User: A lone tryptophan sits in the last helix of my target, a bacterial mobilisation domain-containing protein from Phascolarctobacterium. How does this 88-residue minibinder meet it?

Target: MAPKLKTGKNCDLHLRVNTQLKIYIANKAAENNKTINDYCTDILKNYKYANQLMNIEAIQKKKVRLLSNLANNLNQLAKLCNSEKEAPQKEMLLAMWNDLKAIR

Starting binder: MSLLERAEKAIKEGDDEKVAELFEEAIELTEKVIEKIENGEPIDVKKAKELFQTSHKIGAYALKKMIEVQKSGLPPTPAEAKLFAILN

Backbone model:
């Protein structure tokens, strides 16, 4: 188990980076009206979250929509149990399968 | 216990590795039902519905937890990573 900081006060982190990365970070910090320290701190605090926001946010939104479609179809199928012809039930199950495959 | 009840128990207990295993079982059983539909064979619609309910419940749980872990800023545990893999 790694030792923990005693007070939660700020401490220094020293990184050696190549020139190209330093220029990139400086430009990005300026674009966001932040110091280099604040910009890097925001990224490091949310490493996986920040990397995923641009790509995964859209993917997660799609998966939320697909899960909602599945839930709606489950509710509709439950209502159809009572006298529906077998073909509409099978068509709904096939549509639900396509949505489920897209979630994976 | 039904597959749905097993999934509900595993979710309540936070056993994410087991939840991931149950998702794969639900998918495998669902594929067999779909093959029957495609072959024109009779199917148990109630059981098919329960399989989709299981997959939906697990998928929703996995997505909610993925968002929570992302917001925490901490790396996922090995069990969480296995769970999140069902959404790939």

Expert: The structures and binding outcomes discussed here are all computed, not measured. That tryptophan, W97, belongs to a largely hydrophobic helical surface. The binder's second helix lies across target L94, W97 and L100, while its third runs along target L67, L70, L74 and L77. Each candidate carries binder substitutions and is compared with the reference, the best design so far.

User: What does K49L do?

Expert: Predicted binding is stronger. In the binder's third helix, lysine already rests against target L77 and A78; leucine keeps both and adds C81. An uncharged, branched side chain probably suits this nonpolar patch better, although some neighboring contacts with target L93 disappear. This becomes the reference.

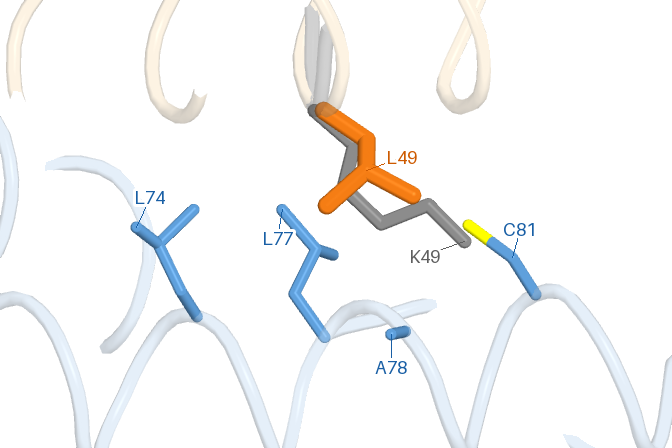
K49L beside target L74, L77, A78 and C81, with the old side chain gray, the new one orange and target residues blue. Throughout, dashed lines are the polar contacts of just the one model drawn; only those that persist from model to model count as bonds in the text.

User: And reversing a charge with E24K?

Expert: Predicted affinity is about the same, so the reference stays. The second-helix glutamate forms a salt bridge with target R104, whereas lysine finds no lasting partner. The bridge appears dispensable, perhaps because water competes for both charges.

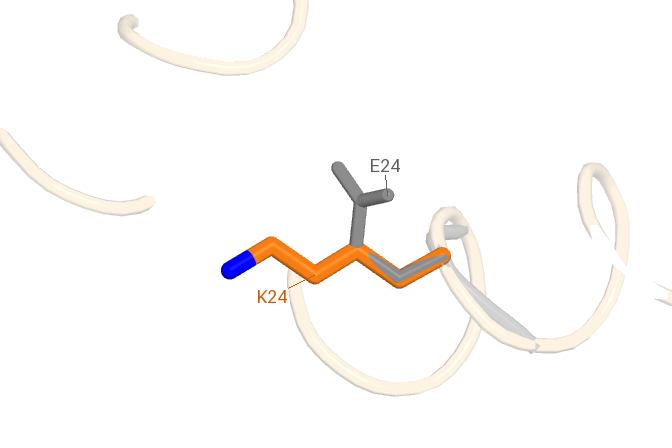
E24K, with no target residue near enough to be drawn.

User: What about L49K+F52L+L63I+L87V?

Expert: It is predicted to bind far more weakly, and no reliable placement on the target emerges. Besides undoing the gain at 49, it shrinks F52, which touches target L74, M96, W97 and L100. It also puts beta-branched residues, less comfortable in helices, at two positions near target K63. The blame cannot be divided among them.

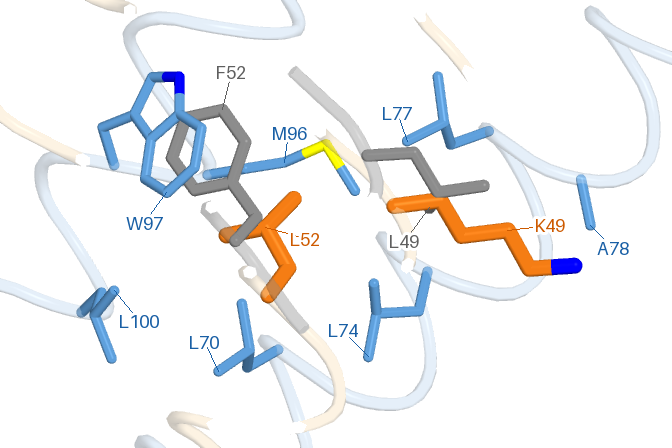
F52L and L49K with target L70, L74, L77, A78, M96, W97 and L100.

User: What happens with F52N alone?

Expert: Predicted affinity falls sharply, and the binding arrangement becomes uncertain. The reference's phenylalanine reaches from the third helix into the hydrophobic cluster around target W97. Small, polar asparagine probably leaves that space unfilled and has few hydrogen-bond partners there. This time the loss traces to one position.

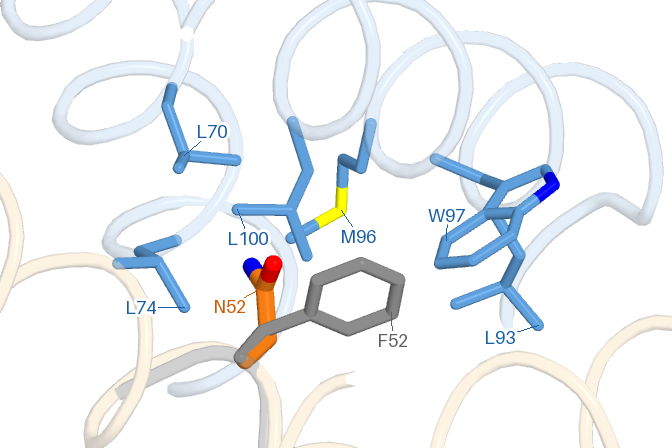
F52N, overlaid on the earlier pose, among target L70, L74, L93, M96, W97 and L100.

User: Next door, how does Q53W fare?

Expert: It is far inferior by the computed score. Glutamine only grazes target L74, and tryptophan leans fully against it, but binder L49 loses target C81 and binder V45 loses target P88. The bulky ring may displace that end of the helix, though these small shifts hardly explain so large a drop.

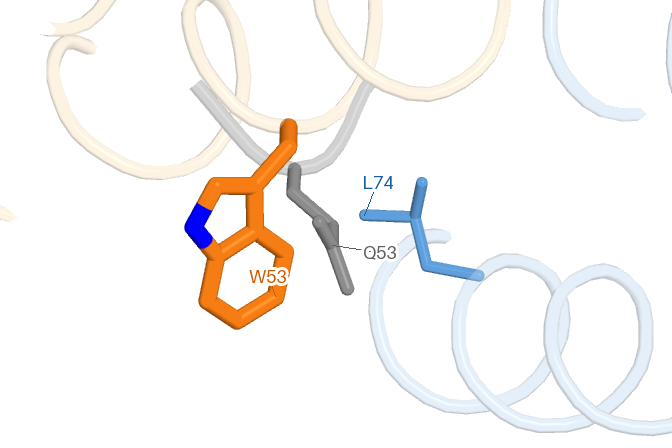
Q53W next to target L74.

User: And I43L+A60P+P78A+A85N?

Expert: Predicted binding is much weaker. The new loop leucine and the proline sit closer to target L93 and L67, respectively, while positions 78 and 85 remain unengaged. However, binder F23 and I27 lose target L100, and the salt bridge to target R104 breaks. Proline disrupts helical hydrogen bonding, making A60P within the third helix a suspect, though it is never tested alone.

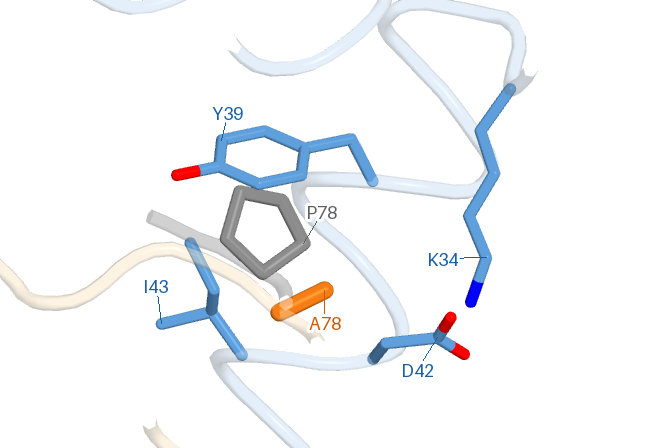
P78A with target K34, Y39, D42 and I43.

User: What comes of F23Y+L49Q+T77R+L87N?

Expert: Predicted affinity drops steeply, with no dependable model of the complex. Polar groups arrive where binder F23 meets target L100 and R104, and where binder L49 covers its nonpolar patch. Loop residue T77, near target Y39, gains a charge, and L87, by target K63, turns polar. Lost hydrophobic contact is a plausible cause.

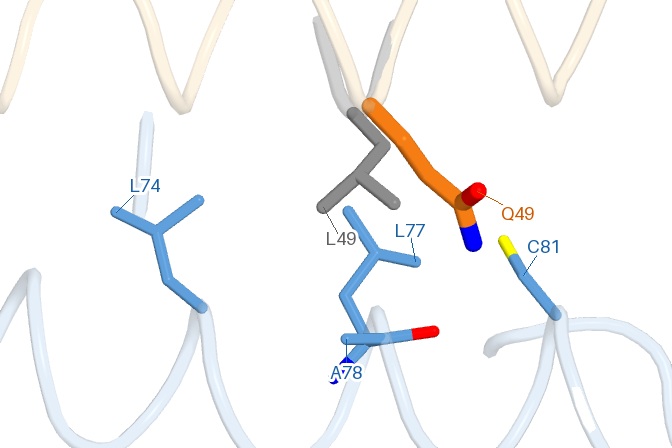
L49Q, overlaid on the earlier pose, beside target L74, L77, A78 and C81.

User: How about A85L, in the fourth helix?

Expert: The computed score is essentially level. Alanine has no persistent target contact, while leucine reaches target N46, Y49 and A50. Extra contact here brings no evident advantage, so the reference keeps alanine.

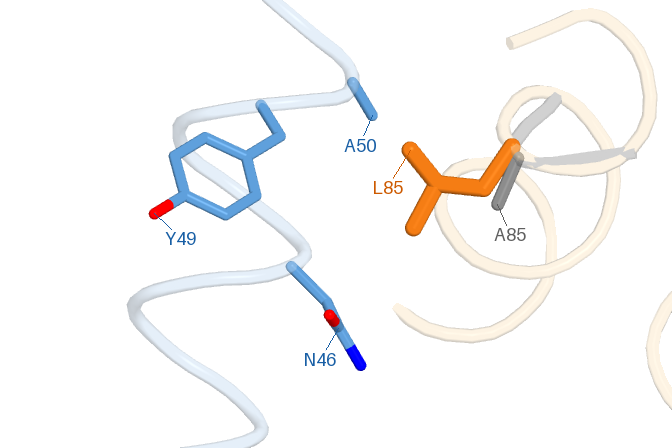
A85L with target N46, Y49 and A50.

User: What about I37V+L74I+A79S+I86V?

Expert: This candidate is predicted to bind more tightly and becomes the reference. Binder V37 retains the contacts with target K90, L93 and L94, S79 stays clear, and V86 only brushes target R104. The novelty lies in the loop before the fourth helix: binder I74 meets target L21 and Y24, which leucine did not, and binder P76 settles against target A50 and M54. Better loop seating may explain the gain, but no substitution earns individual credit.

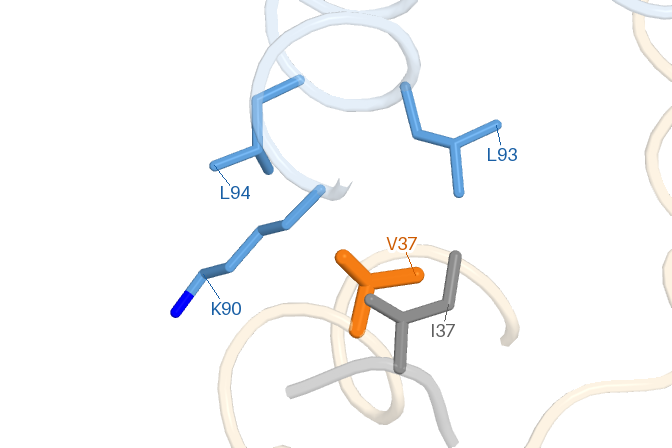
I37V against target K90, L93 and L94.

User: From there, what does L49V+Q70D+I74L+N88V do?

Expert: Predicted binding is far weaker. The shorter valine at 49 no longer reaches target C81. Aspartate at 70, late in the third helix, loses glutamine's hydrogen bonds to target Q60 and the M54 backbone. Leucine at 74 gives up target L21 and Y24, and terminal valine leaves target L53. Any of these losses could contribute.

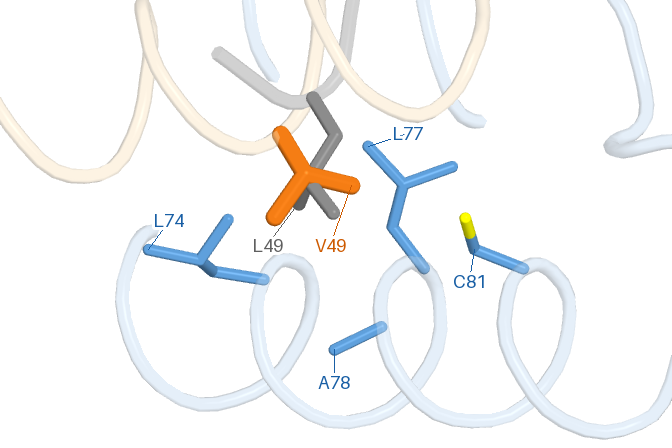
L49V beside target L74, L77, A78 and C81.

User: And F23Y+E38R+A81I+L87R?

Expert: By the computed score it is greatly inferior, and its position on the target is unresolved. Arginines land near target K90 and K63, where like charges could repel, and isoleucine adds bulk near target N46 and A50. F23Y again accompanies a large loss, but both times alongside a change to binder L87, so its own effect is unknown.

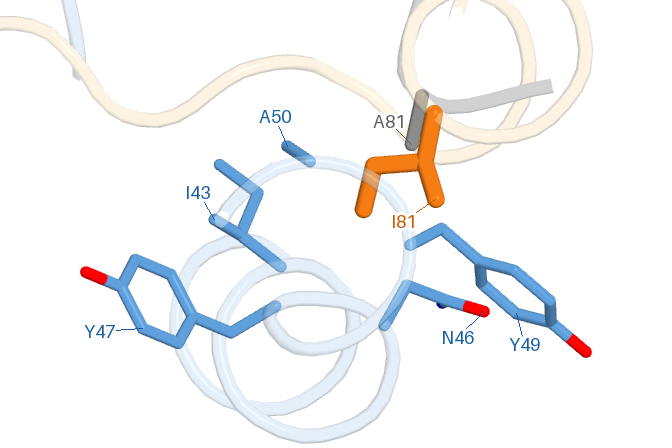
A81I, overlaid on the earlier pose, near target I43, N46, Y47, Y49 and A50.

User: Does N88Q change anything?

Expert: Predicted affinity holds roughly steady, and the reference stands. The binder's terminal residue trades target L53 for a glancing touch on R104. Binder V69 and Q70 also let go of target M54, suggesting that those contacts are not essential.

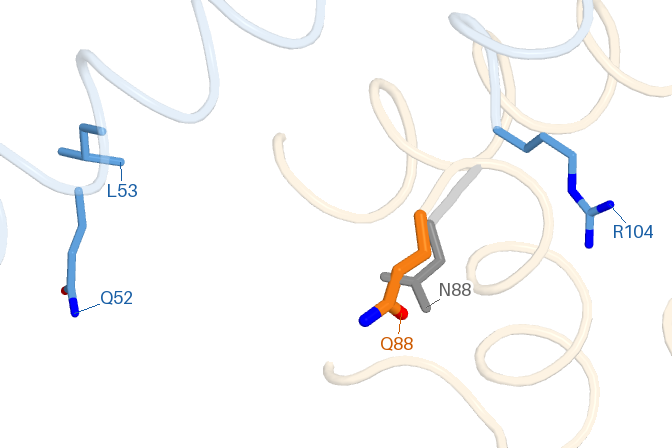
N88Q with target Q52, L53 and R104.

User: What about V69I?

Expert: Predicted binding is about as strong as before. Valine in the third helix rests on target M54, whereas isoleucine, despite its extra carbon, only skims it. Either seems acceptable, and valine stays.

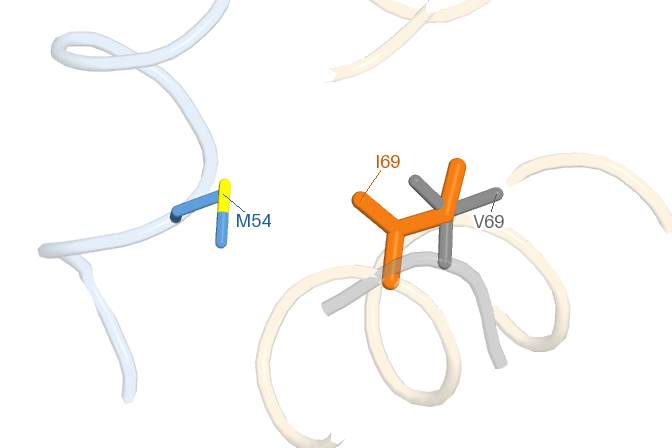
V69I next to target M54.

User: How does I34F+V86I+L87M+N88D compare?

Expert: It is predicted to bind more weakly. Phenylalanine in the second helix adds target L93 and L94 to the W97 contact, but binder I27 loses target W97, perhaps because the ring crowds the helix outward. Position 86 changes little, methionine preserves the backbone hydrogen bond to target K63, and aspartate leaves target L53. The cause is not isolated.

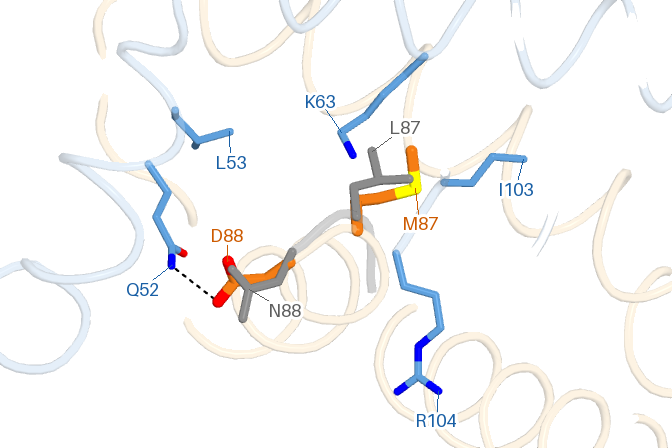
L87M and N88D with target Q52, L53, K63, I103 and R104.

User: And I34W+F52W+L63E+Q70I?

Expert: Predicted affinity falls a long way, leaving no trustworthy arrangement to inspect. Two bulkier rings may overcrowd the area around target W97. Glutamate brings charge to where leucine touches target V64 and L67, and isoleucine cannot make glutamine's side-chain hydrogen bonds. These remain competing explanations.

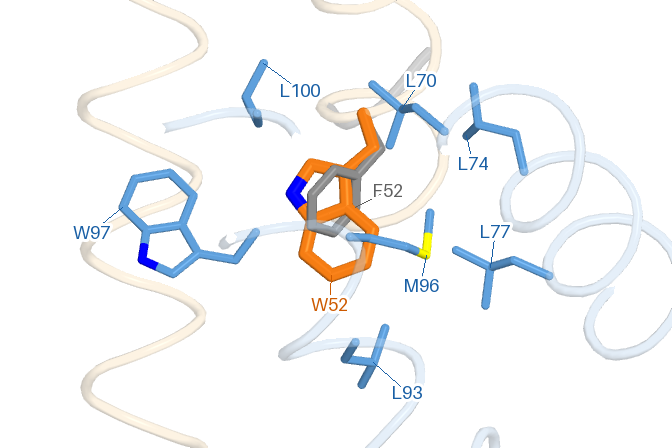
F52W, overlaid on the earlier pose, among target L70, L74, L77, L93, M96, W97 and L100.

User: What does A85S do?

Expert: The computed score scarcely moves, so it is not carried forward. Alanine lightly brushes target L53, and serine makes no sustained contact. Since leucine was also neutral in the earlier reference, this position seems fairly tolerant.

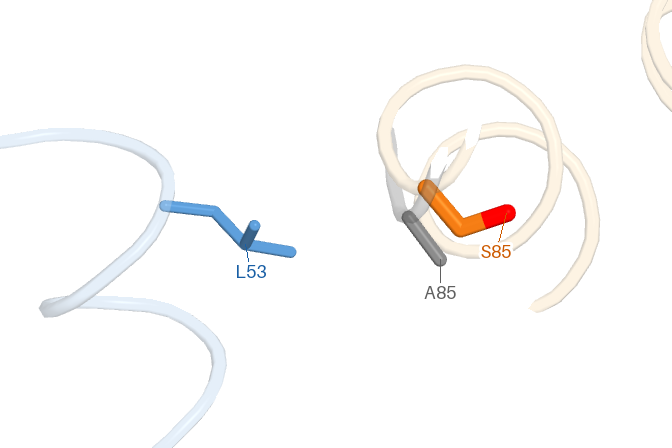
A85S near target L53.

User: What about V45K, early in the third helix?

Expert: Predicted binding is much the same, and the reference is kept. Lysine preserves valine's contacts with target C81 and P88 and hydrogen-bonds to the backbone of target L80, S83 and E86. The cost of shedding water may offset those bonds, as may the loss of binder I74's contact with target Y24.

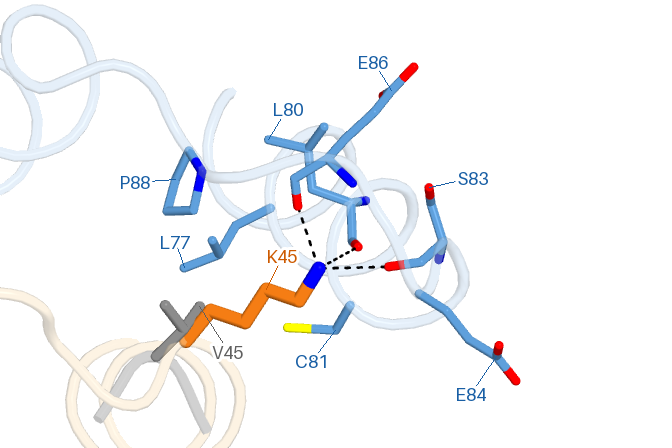
V45K with target L77, L80, C81, S83, E84, E86 and P88.

User: And I27V+V37I+H56Y+Q70I?

Expert: It is predicted to bind much more weakly. Valine at 27 keeps its partners, while isoleucine at 37 loses target L94. Tyrosine, midway along the third helix, still touches target L67, L70, A71 and L74 but lacks histidine's hydrogen bond to the L67 backbone. Isoleucine at 70 abandons target M54 and Q60 for I56. The missing hydrogen bonds may matter, though neither substitution is tested singly.

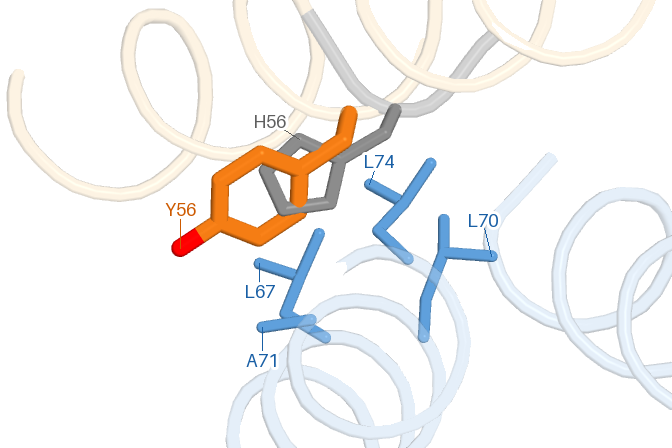
H56Y against target L67, L70, A71 and L74.

User: Which design comes out best overall?

Expert: The one carrying I37V+K49L+L74I+A79S+I86V. Its predicted binding is far stronger than the starting binder's, and its interface is modelled with confidence.

Final binder: MSLLERAEKAIKEGDDEKVAELFEEAIELTEKVIEKVENGEPIDVKKALELFQTSHKIGAYALKKMIEVQKSGIPPTPSEAKLFAVLN

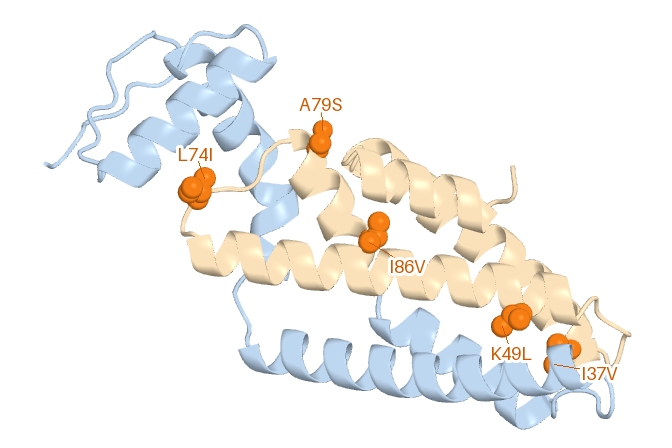
The final complex, with the target pale blue, the binder pale orange and side chains changed from the start as orange spheres.

User: So what does this target want from a binder?

Expert: The predictions favor well-fitted hydrophobic side chains along its helices. Single substitutions give the clearest support to binder F52, beside target W97 and L100, and binder L49, over target L77, A78 and C81. Binder F23, I27, I34 and L63 extend that nonpolar surface.

On evidence from combined substitutions, they also favor binder I74 against target L21 and Y24, and hydrogen-bonding side chains at binder H56 and Q70. Binder positions 24, 45, 69, 85 and 88 each tolerate the single changes tried.

They disfavor asparagine at binder 52, lysine at 49 and tryptophan at 53. More tentatively, they argue against proline within the third helix, larger rings crowding target W97 and added positive charge beside the target's lysines.